Side-chain replacements in a minibinder against an HpcH/HpaI aldolase domain protein

A protein surface rich in charged side chains is difficult to bind, because a partner must compensate for the water it strips from them. The site examined here, on an HpcH/HpaI aldolase/citrate lyase domain-containing protein from Planctomycetota, mixed acidic and basic residues with exposed backbone and small nonpolar patches.

The target sequence was: MYCNVQAFKEKMDSGQVCLGAGITFTDITVTECVAPNMDFLWIDLEHNPITMETMTKHIIAGRATNTMSIVRIPSGEPAWIKRALDSGAEGIILPQAKSYEEVADYVSLCRYPPVGTRGFGPRRPTDYGRFRGQEYLDTANEKLFVVAQIESAGAMEDLDKIVAIEELDSLVLGPADLSGSLGHMMQTDHPAVEGAINEVISKGRANGKYIGMGLGADADFAVKWATAGVHWLQAGNDFEYMNRFSSNLVSEIHSRLSE

The starting minibinder, 86 residues long, was: HRDFDDSDDNERILRRLRRFADSDDSDDDEAFDFFSSILKGLKSNSFLANRARRLLRAIAKKDFTPRQRRHLLKRLRRILEALYSS

The predicted pose of the binder on its target:
Amino acid sequence: MYCNVQAFKEKMDSGQVCLGAGITFTDITVTECVAPNMDFLWIDLEHNPITMETMTKHIIAGRATNTMSIVRIPSGEPAWIKRALDSGAEGIILPQAKSYEEVADYVSLCRYPPVGTRGFGPRRPTDYGRFRGQEYLDTANEKLFVVAQIESAGAMEDLDKIVAIEELDSLVLGPADLSGSLGHMMQTDHPAVEGAINEVISKGRANGKYIGMGLGADADFAVKWATAGVHWLQAGNDFEYMNRFSSNLVSEIHSRLSE
Amino acid sequence: HRDFDDSDDNERILRRLRRFADSDDSDDDEAFDFFSSILKGLKSNSFLANRARRLLRAIAKKDFTPRQRRHLLKRLRRILEALYSS
């Protein structure tokens, strides 16, 4: 079975940042268009009407260009975790983590024994059985990127315990929701919000965790936080690329016709 | 003229790391011992150093199959190569 997790980690380990696109549309040809430009896809089931079937089609479309698929599940319920993983997601994100206990339970559900409690049903991950069961299991845990999103006051309170979870690969920051939980909604440059972001980066890196960030299509913001130690950035969403470019193009044409 | 001792030490470590990459044989205990000795003497708190330390502890502590252990040792070797190549 094809898997991009090793190449993704190796790029970050070399000191390069990985850049990805949020996938919010349900038409898989959007992914075919965007994926060649990206190190990864952020397929977002939390805020978008993407079904498990549509998610699987986006994963397939990304596979055509060896683009890593990271799925943000709607919540930490076992059914969301099992179905995303066994459909072939190469990374998984738990949104709005509220406590150490929630993250620990989630991580355990993502990993096979002895380091977790994930049940065995890996239809797509085994290439429909072309890999033998034990050969798959010998590397399965290392071929999955498990991420917890730190964007609540509860997760900040438990941060020291969360970063100590051995089988968690990465944290990811959601600055917008973090700002809201700290009482400064959408003030992502407020000192308290930037302080929390820097604390997550520092403690995560000190514990060998990769640090990601989800953000809008804003190069200045991405460069700022990449320079501060973020390893992987979801730099905007499919709809933002389309809306911004078309709006700028129309404005430019009108401006030049007025000269 | 003078010798550049620090760069010589790193190059010696890199050569030994690469030697374990060439061995398809199951001398995983020798690899583990060497990687452990490198990390025991390492003072860096960099991201890669901390990744290597956590992986080494996992290999030492958990009941992995021989194939799982070999895979993790290969990954640890690559992390150490990246650390000493920078």
């Amino acid at each position: 079975m094809y898997c991009n997790v090793q190449a993704f980690k190796e790029k970050m380990d070399s000191g390069q940042v990985c850049l990805g696109a949020g996938i919010t549309f349900t038409d898989i040809t959007v992914t075919e268009c965007v994926a060649p430009n990206m190190d990864f896809l952020w397929i977002d089931l939390e805020h978008n009407p993407i079904t498990m079937e549509t998610m699987t089609k986006h994963i397939i479309a990304g596979r055509a260009t060896n683009t890593m698929s990271i799925v943000r599940i709607p919540s930490g319920e076992p059914a969301w975790i099992k179905r995303a993983l066994d459909s072939g997601a190469e990374g998984i994100i738990l949104p709005q983590a509220k406590s150490y206990e929630e993250v620990a339970d989630y991580v355990s559900l993502c990993r096979y024994p002895p380091v977790g409690t994930r049940g065995f049903g890996p239809r797509r991950p085994t290439d429909y059985g072309r890999f033998r069961g034990q050969e798959y299991l010998d590397t399965a845990n290392e071929k999955l990127f498990v991420v917890a999103q730190i964007e609540s006051a509860g997760a900040m309170e438990d941060l020291d315990k969360i970063v100590a979870i051995e089988e968690l690969d990465s944290l990811v920051l959601g600055p917008a929701d973090l700002s809201g939980s700290l009482g400064h909604m959408m003030q992502t440059d407020h000192p308290a919000v930037e302080g929390a972001i820097n604390e997550v980066i520092s403690k995560g890196r000190a514990n060998g965790k990769y640090i990601g960030m989800g953000l809008g299509a804003d190069a200045d913001f991405a460069v700022k936080w990449a320079t501060a130690g973020v390893h992987w950035l979801q730099a905007g969403n499919d709809f933002e690329y389309m809306n911004r470019f078309s709006s700028n193009l129309v404005s430019e044409i009108h401006s030049r016709l007025s000269e | 003229h003078r010798d550049f001792d620090d760069s010589d030490d790193n190059e010696r470590i890199l050569r030994r790391l690469r030697r374990f990459a060439d061995s398809d044989d199951s001398d995983d205990d020798e690899a583990f011992d060497f990687f452990s000795s490198i990390l025991k003497g390492l003072k860096s708190n960099s991201f890669l150093a901390n990744r290597a330390r956590r992986l080494l502890r996992a290999i030492a502590k958990k009941d992995f199959t021989p194939r799982q252990r070999r895979h993790l040792l290969k990954r640890l070797r690559r992390i150490l190569e990246a650390l000493y190549s920078s």

The binder met the target through helices 3 and 4 and the loop between them. Each step made one or two replacements in the reference, meaning the best design up to that point. Nothing was measured in the laboratory; all structures and binding effects were predicted by computation.

Step 1 combined R67M and R78K and was predicted to leave binding about the same. In helix 4, methionine still lay against target D138 but lost arginine's salt bridge, while lysine preserved the bridge to target E10. Binder Q68 gained a hydrogen bond to the backbone of target L137, possibly offsetting the loss. Neither replacement was kept.

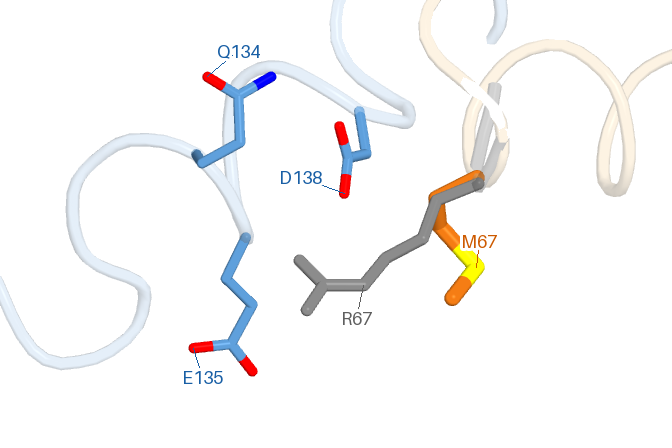
R67M beside target Q134, E135 and D138, with the old side chain gray, the new one orange and target residues blue. These views use one predicted model apiece and draw its polar contacts as dashes; only those that persist from model to model count as bonds in the text.

In step 2, R51M with R67A was expected to hurt greatly. Binder R51, in helix 3, had rested against target G208 and Y210, and binder R67 had paired with target D138. The variant could not be placed reliably on the target, so its contacts were unknown, and neither replacement could be blamed alone. It was discarded.

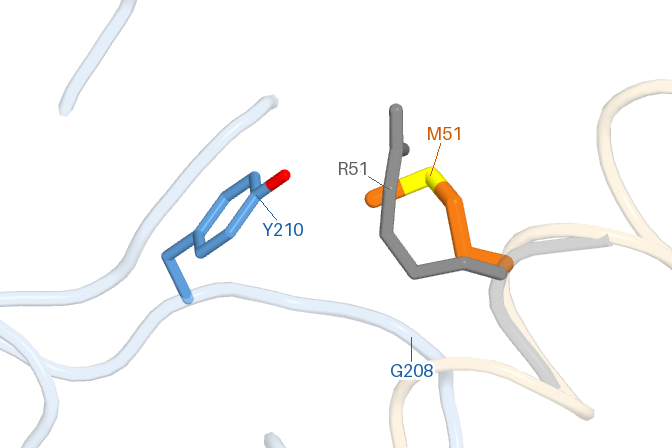
R51M superimposed on the reference pose, with target G208 and Y210.

Step 3 paired R51E with R75Q, and the predicted effect was strongly negative. Both arginines had been near the positive charge of target K9, so replacing them might have eased repulsion. However, binder R75 had also formed a salt bridge with target E142, which glutamine cannot do. No dependable complex emerged, and the reference stood.

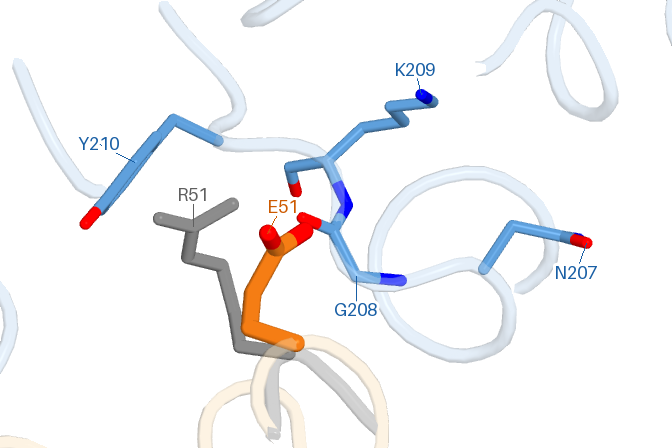
R51E overlaid on the reference pose, near target N207, G208, K209 and Y210.

With R51S and R54M, the step 4 design was predicted to bind far worse and was dropped. Removing binder R54 took a positive charge away from target K209, but the binding geometry again became uncertain. Steps 2 to 4 all removed binder R51, suggesting that its contacts outweighed its proximity to target K9, although it was never replaced alone.

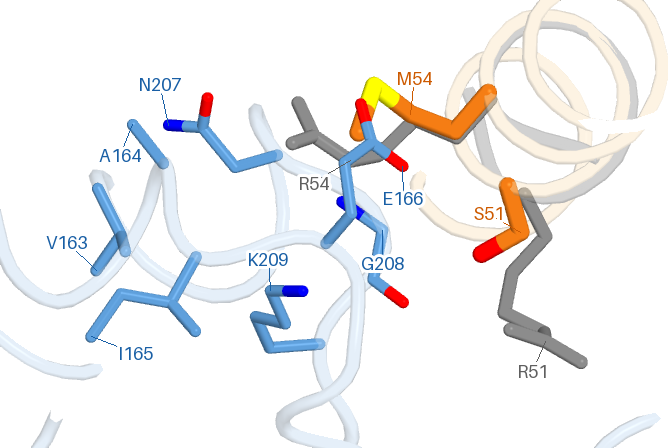
R51S and R54M on the reference pose, with target V163 to E166 and N207 to K209.

Step 5 introduced A58M, which was predicted to be helpful. This helix 3 alanine had made no lasting contact, whereas the longer methionine reached target E166, probably resting on its carbon atoms. Nearby, binder R54 gained a salt bridge to target D169, while binder K62 lost its bridge to target E167. The variant became the reference.

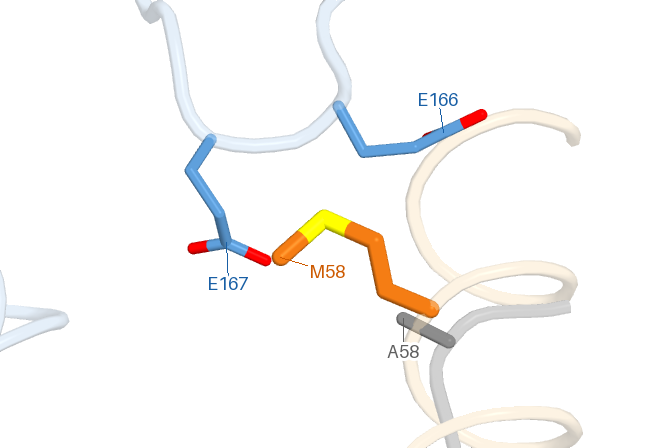
A58M with target E166 and E167.

In step 6, H71T together with R75S was expected to help, and both were carried forward. In helix 4, histidine had touched target T139, and threonine contacted both T139 and E142 of the target. Serine only grazed target E142, but removed the positive charge near target K9. Binder R78 also settled against target Q6. A closer fit of smaller side chains or reduced repulsion could explain the gain.

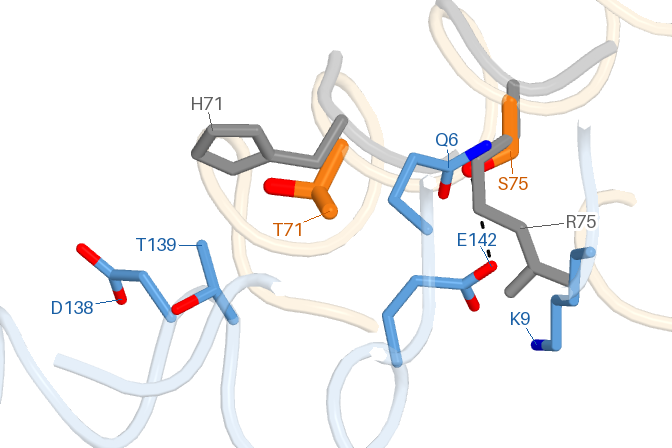
H71T and R75S among target Q6, K9, D138, T139 and E142.

Step 7, L72F with R78I, was predicted to be very harmful and was rejected. Binder L72 had lain against target E142, while binder R78 had touched target Q6 and formed a salt bridge with target E10. The variant had no trustworthy placement. Crowding by the aromatic ring and loss of a long polar side chain were both plausible causes.

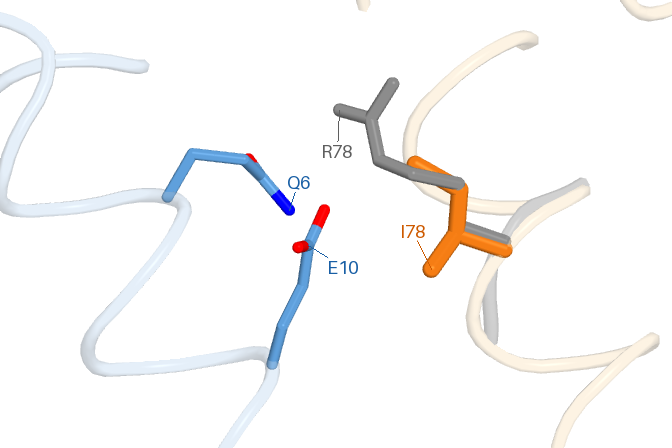
R78I superimposed on the reference pose, with target Q6 and E10.

For F47Y and L48M in step 8, the predicted effect was strongly negative. In helix 3, binder F47 had nestled among target R205, G208, K209, Y210 and H231, and binder L48 had touched target D13. An added hydroxyl may have fitted poorly there, but the new complex was too uncertain to show this. The reference was unchanged.

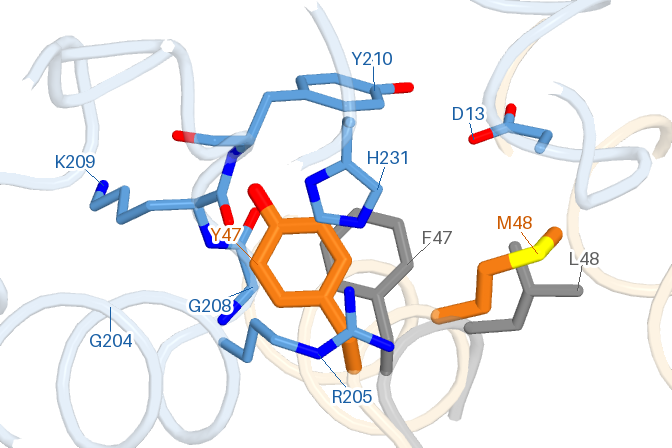
F47Y and L48M on the reference pose, with target D13, R205, G208, K209, Y210 and H231.

The step 9 design, carrying K62Y and F64L, was predicted to bind better and became the reference. In the binder loop, lysine had touched only target V115. Tyrosine spread across target P114, V115 and E167 and hydrogen-bonded to that glutamate, so its ring and hydroxyl appeared to suit a nonpolar patch with an acidic edge. Leucine kept phenylalanine's contact with target P114 but not V115. Binder R57 also reached target E166, and binder K61 formed a salt bridge with target E167. The contributions of the two replacements could not be separated.

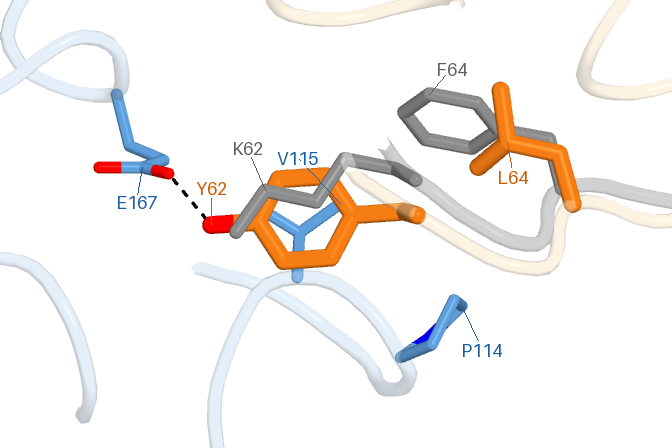
K62Y and F64L beside target P114, V115 and E167.

D63S, in step 10, was predicted to be harmless but no improvement, and was not retained. Aspartate and serine alike only brushed target P114 from this loop position.

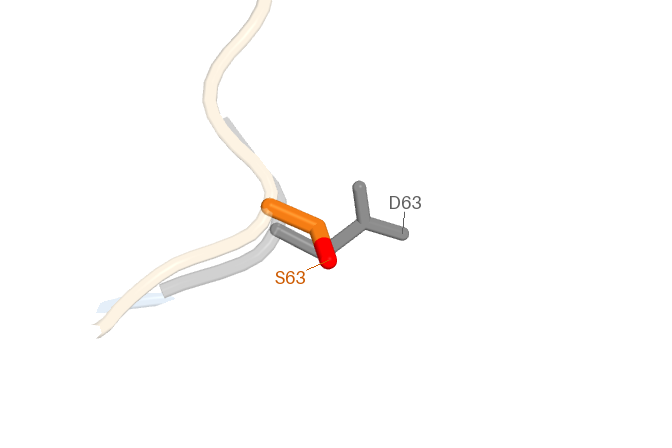
D63S, with no target residue near enough to draw.

Step 11 made R67G, and the predicted effect was positive. Glycine gave up the salt bridge and nearly all contact with target D138, while binder Q68 gained a hydrogen bond to the backbone of target P113. Removing the side chain may have let the start of helix 4 settle differently. Together with step 1, this suggested that the salt bridge was dispensable. R67G was kept.

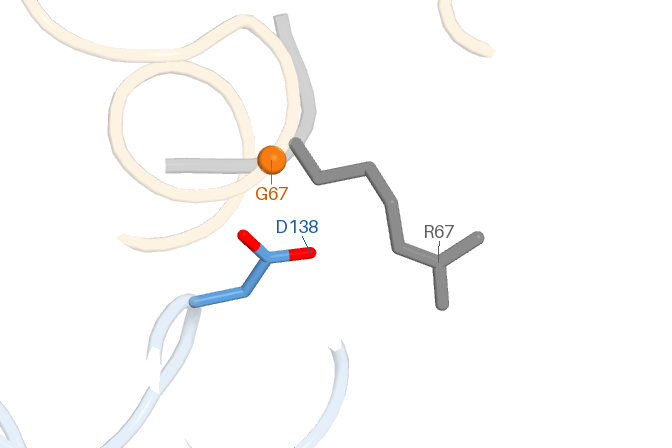
R67G next to target D138.

In step 12, G41T was expected neither to help nor to hurt. This helix 2 position made no persistent target contact with either residue, and glycine stayed.

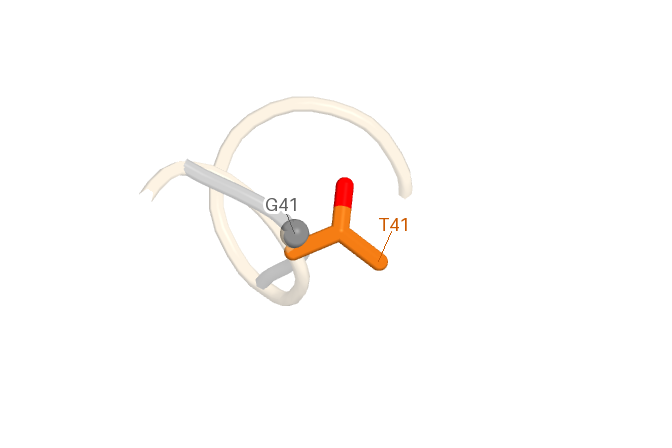
G41T, with no target residue within drawing range.

Step 13 combined F47Y with S75R and was predicted to bind worse. Tyrosine kept contact with target R205 and H231 but lost target G208, K209 and Y210. The restored arginine touched target K9, formed salt bridges with target D13 and E142 and hydrogen-bonded to target Y210, while binder R78 left target Q6. The new polar contacts apparently did not make up for the losses. As in step 8, tyrosine was suspect but not tested alone, and both replacements were dropped.

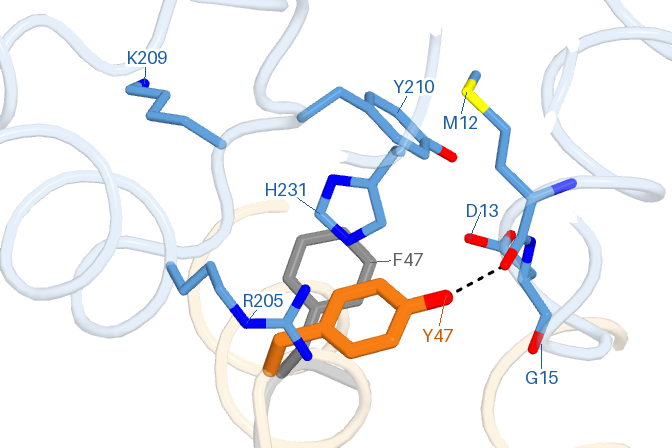
F47Y among target M12, D13, G15, R205, K209, Y210 and H231.

R51L and L72I, in step 14, were expected to hurt severely and were discarded. Binder R51 by then hydrogen-bonded to target Y210 besides lying against it and target G208, and leucine's side chain cannot make that bond. Isoleucine's branching might also have disturbed the contact of binder L72 with target E142. No reliable arrangement was obtained to distinguish these explanations.

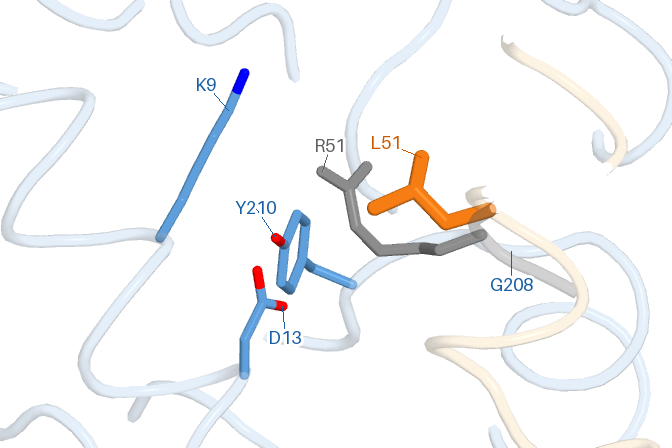
R51L overlaid on the reference pose, with target K9, D13, G208 and Y210.

Step 15 tested G67D, which was predicted to be harmful. Where glycine had scarcely met target D138, aspartate pressed a like charge against it. Hydrogen bonds from binder T65 to target D138 and from binder Q68 to the target P113 backbone disappeared, consistent with repulsion shifting this region. Glycine was retained.

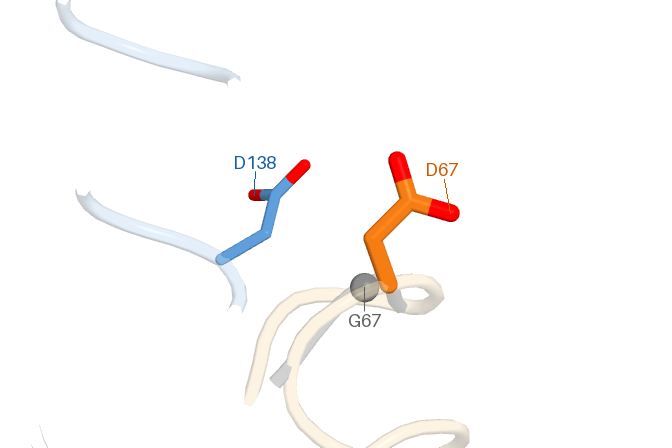
G67D next to target D138.

The predicted effect of R12D in step 16 was neutral. Neither residue at this helix 1 position engaged the target steadily, which probably explained why charge reversal was tolerated. The reference stood.

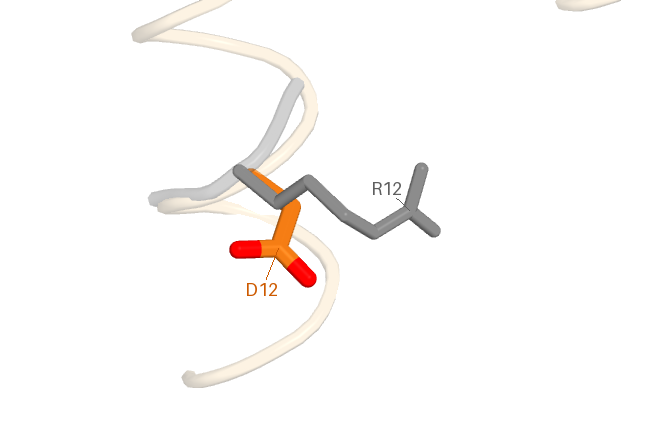
R12D, with no target residue close enough to show.

Step 17 introduced N10S, with essentially no change in predicted binding, and it was not adopted. Neither asparagine nor serine made a stable target contact from helix 1. Binder R78 gained contact with target E10, without evident benefit.

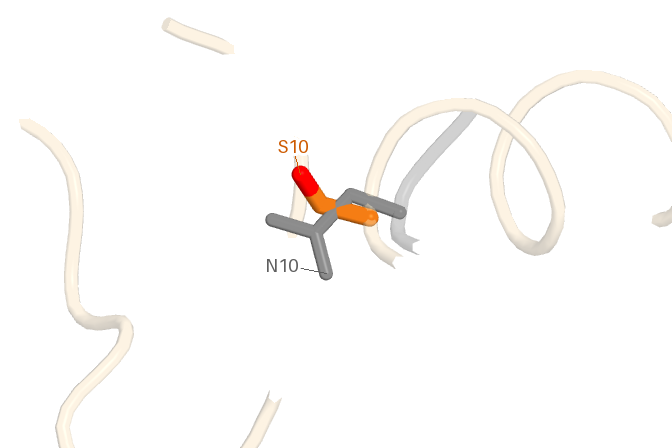
N10S, with no target residue near enough to appear.

The best design was the one from step 11, carrying A58M, K62Y, F64L, R67G, H71T and R75S. It was predicted to bind far better than the start, and its interface was modelled with confidence.

Its sequence was: HRDFDDSDDNERILRRLRRFADSDDSDDDEAFDFFSSILKGLKSNSFLANRARRLLRMIAKYDLTPGQRRTLLKSLRRILEALYSS

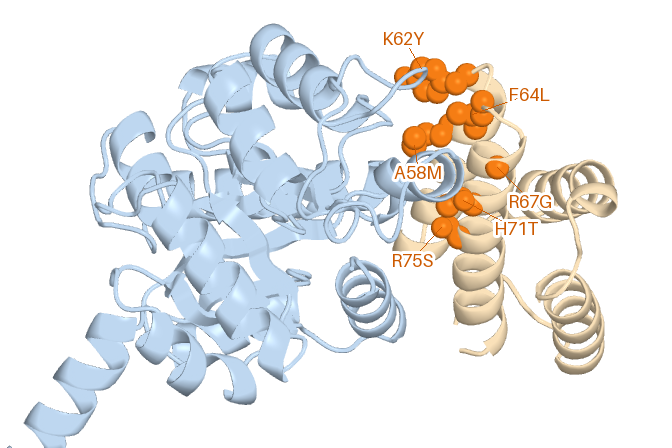
The whole final complex, with the target pale blue, the binder pale orange and side chains that differ from the start as orange spheres.

Overall, the predictions favored a binder whose helix 3 set F47 among target R205, G208, K209, Y210 and H231, with R51 hydrogen-bonded to target Y210. Further along, they favored methionine at binder position 58, with binder R54, R57 and K61 supplying positive charges to target D169, E166 and E167, respectively. In the loop, binder Y62 and L64 together suited the nonpolar patch at target P114 and V115. In helix 4, the preference was for glycine at 67 and the small polar pair T71 and S75, with binder L72 retained against target E142 and binder R78 reaching target Q6.

The predictions argued against aspartate at binder position 67, opposite target D138. On the weaker evidence of paired replacements, they also disfavored tyrosine at binder position 47, any tested substitute for binder R51, and phenylalanine or isoleucine in place of binder L72. Replacements at binder positions 10, 12, 41 and 63, where neither old nor new side chains appreciably met the target, offered no predicted gain.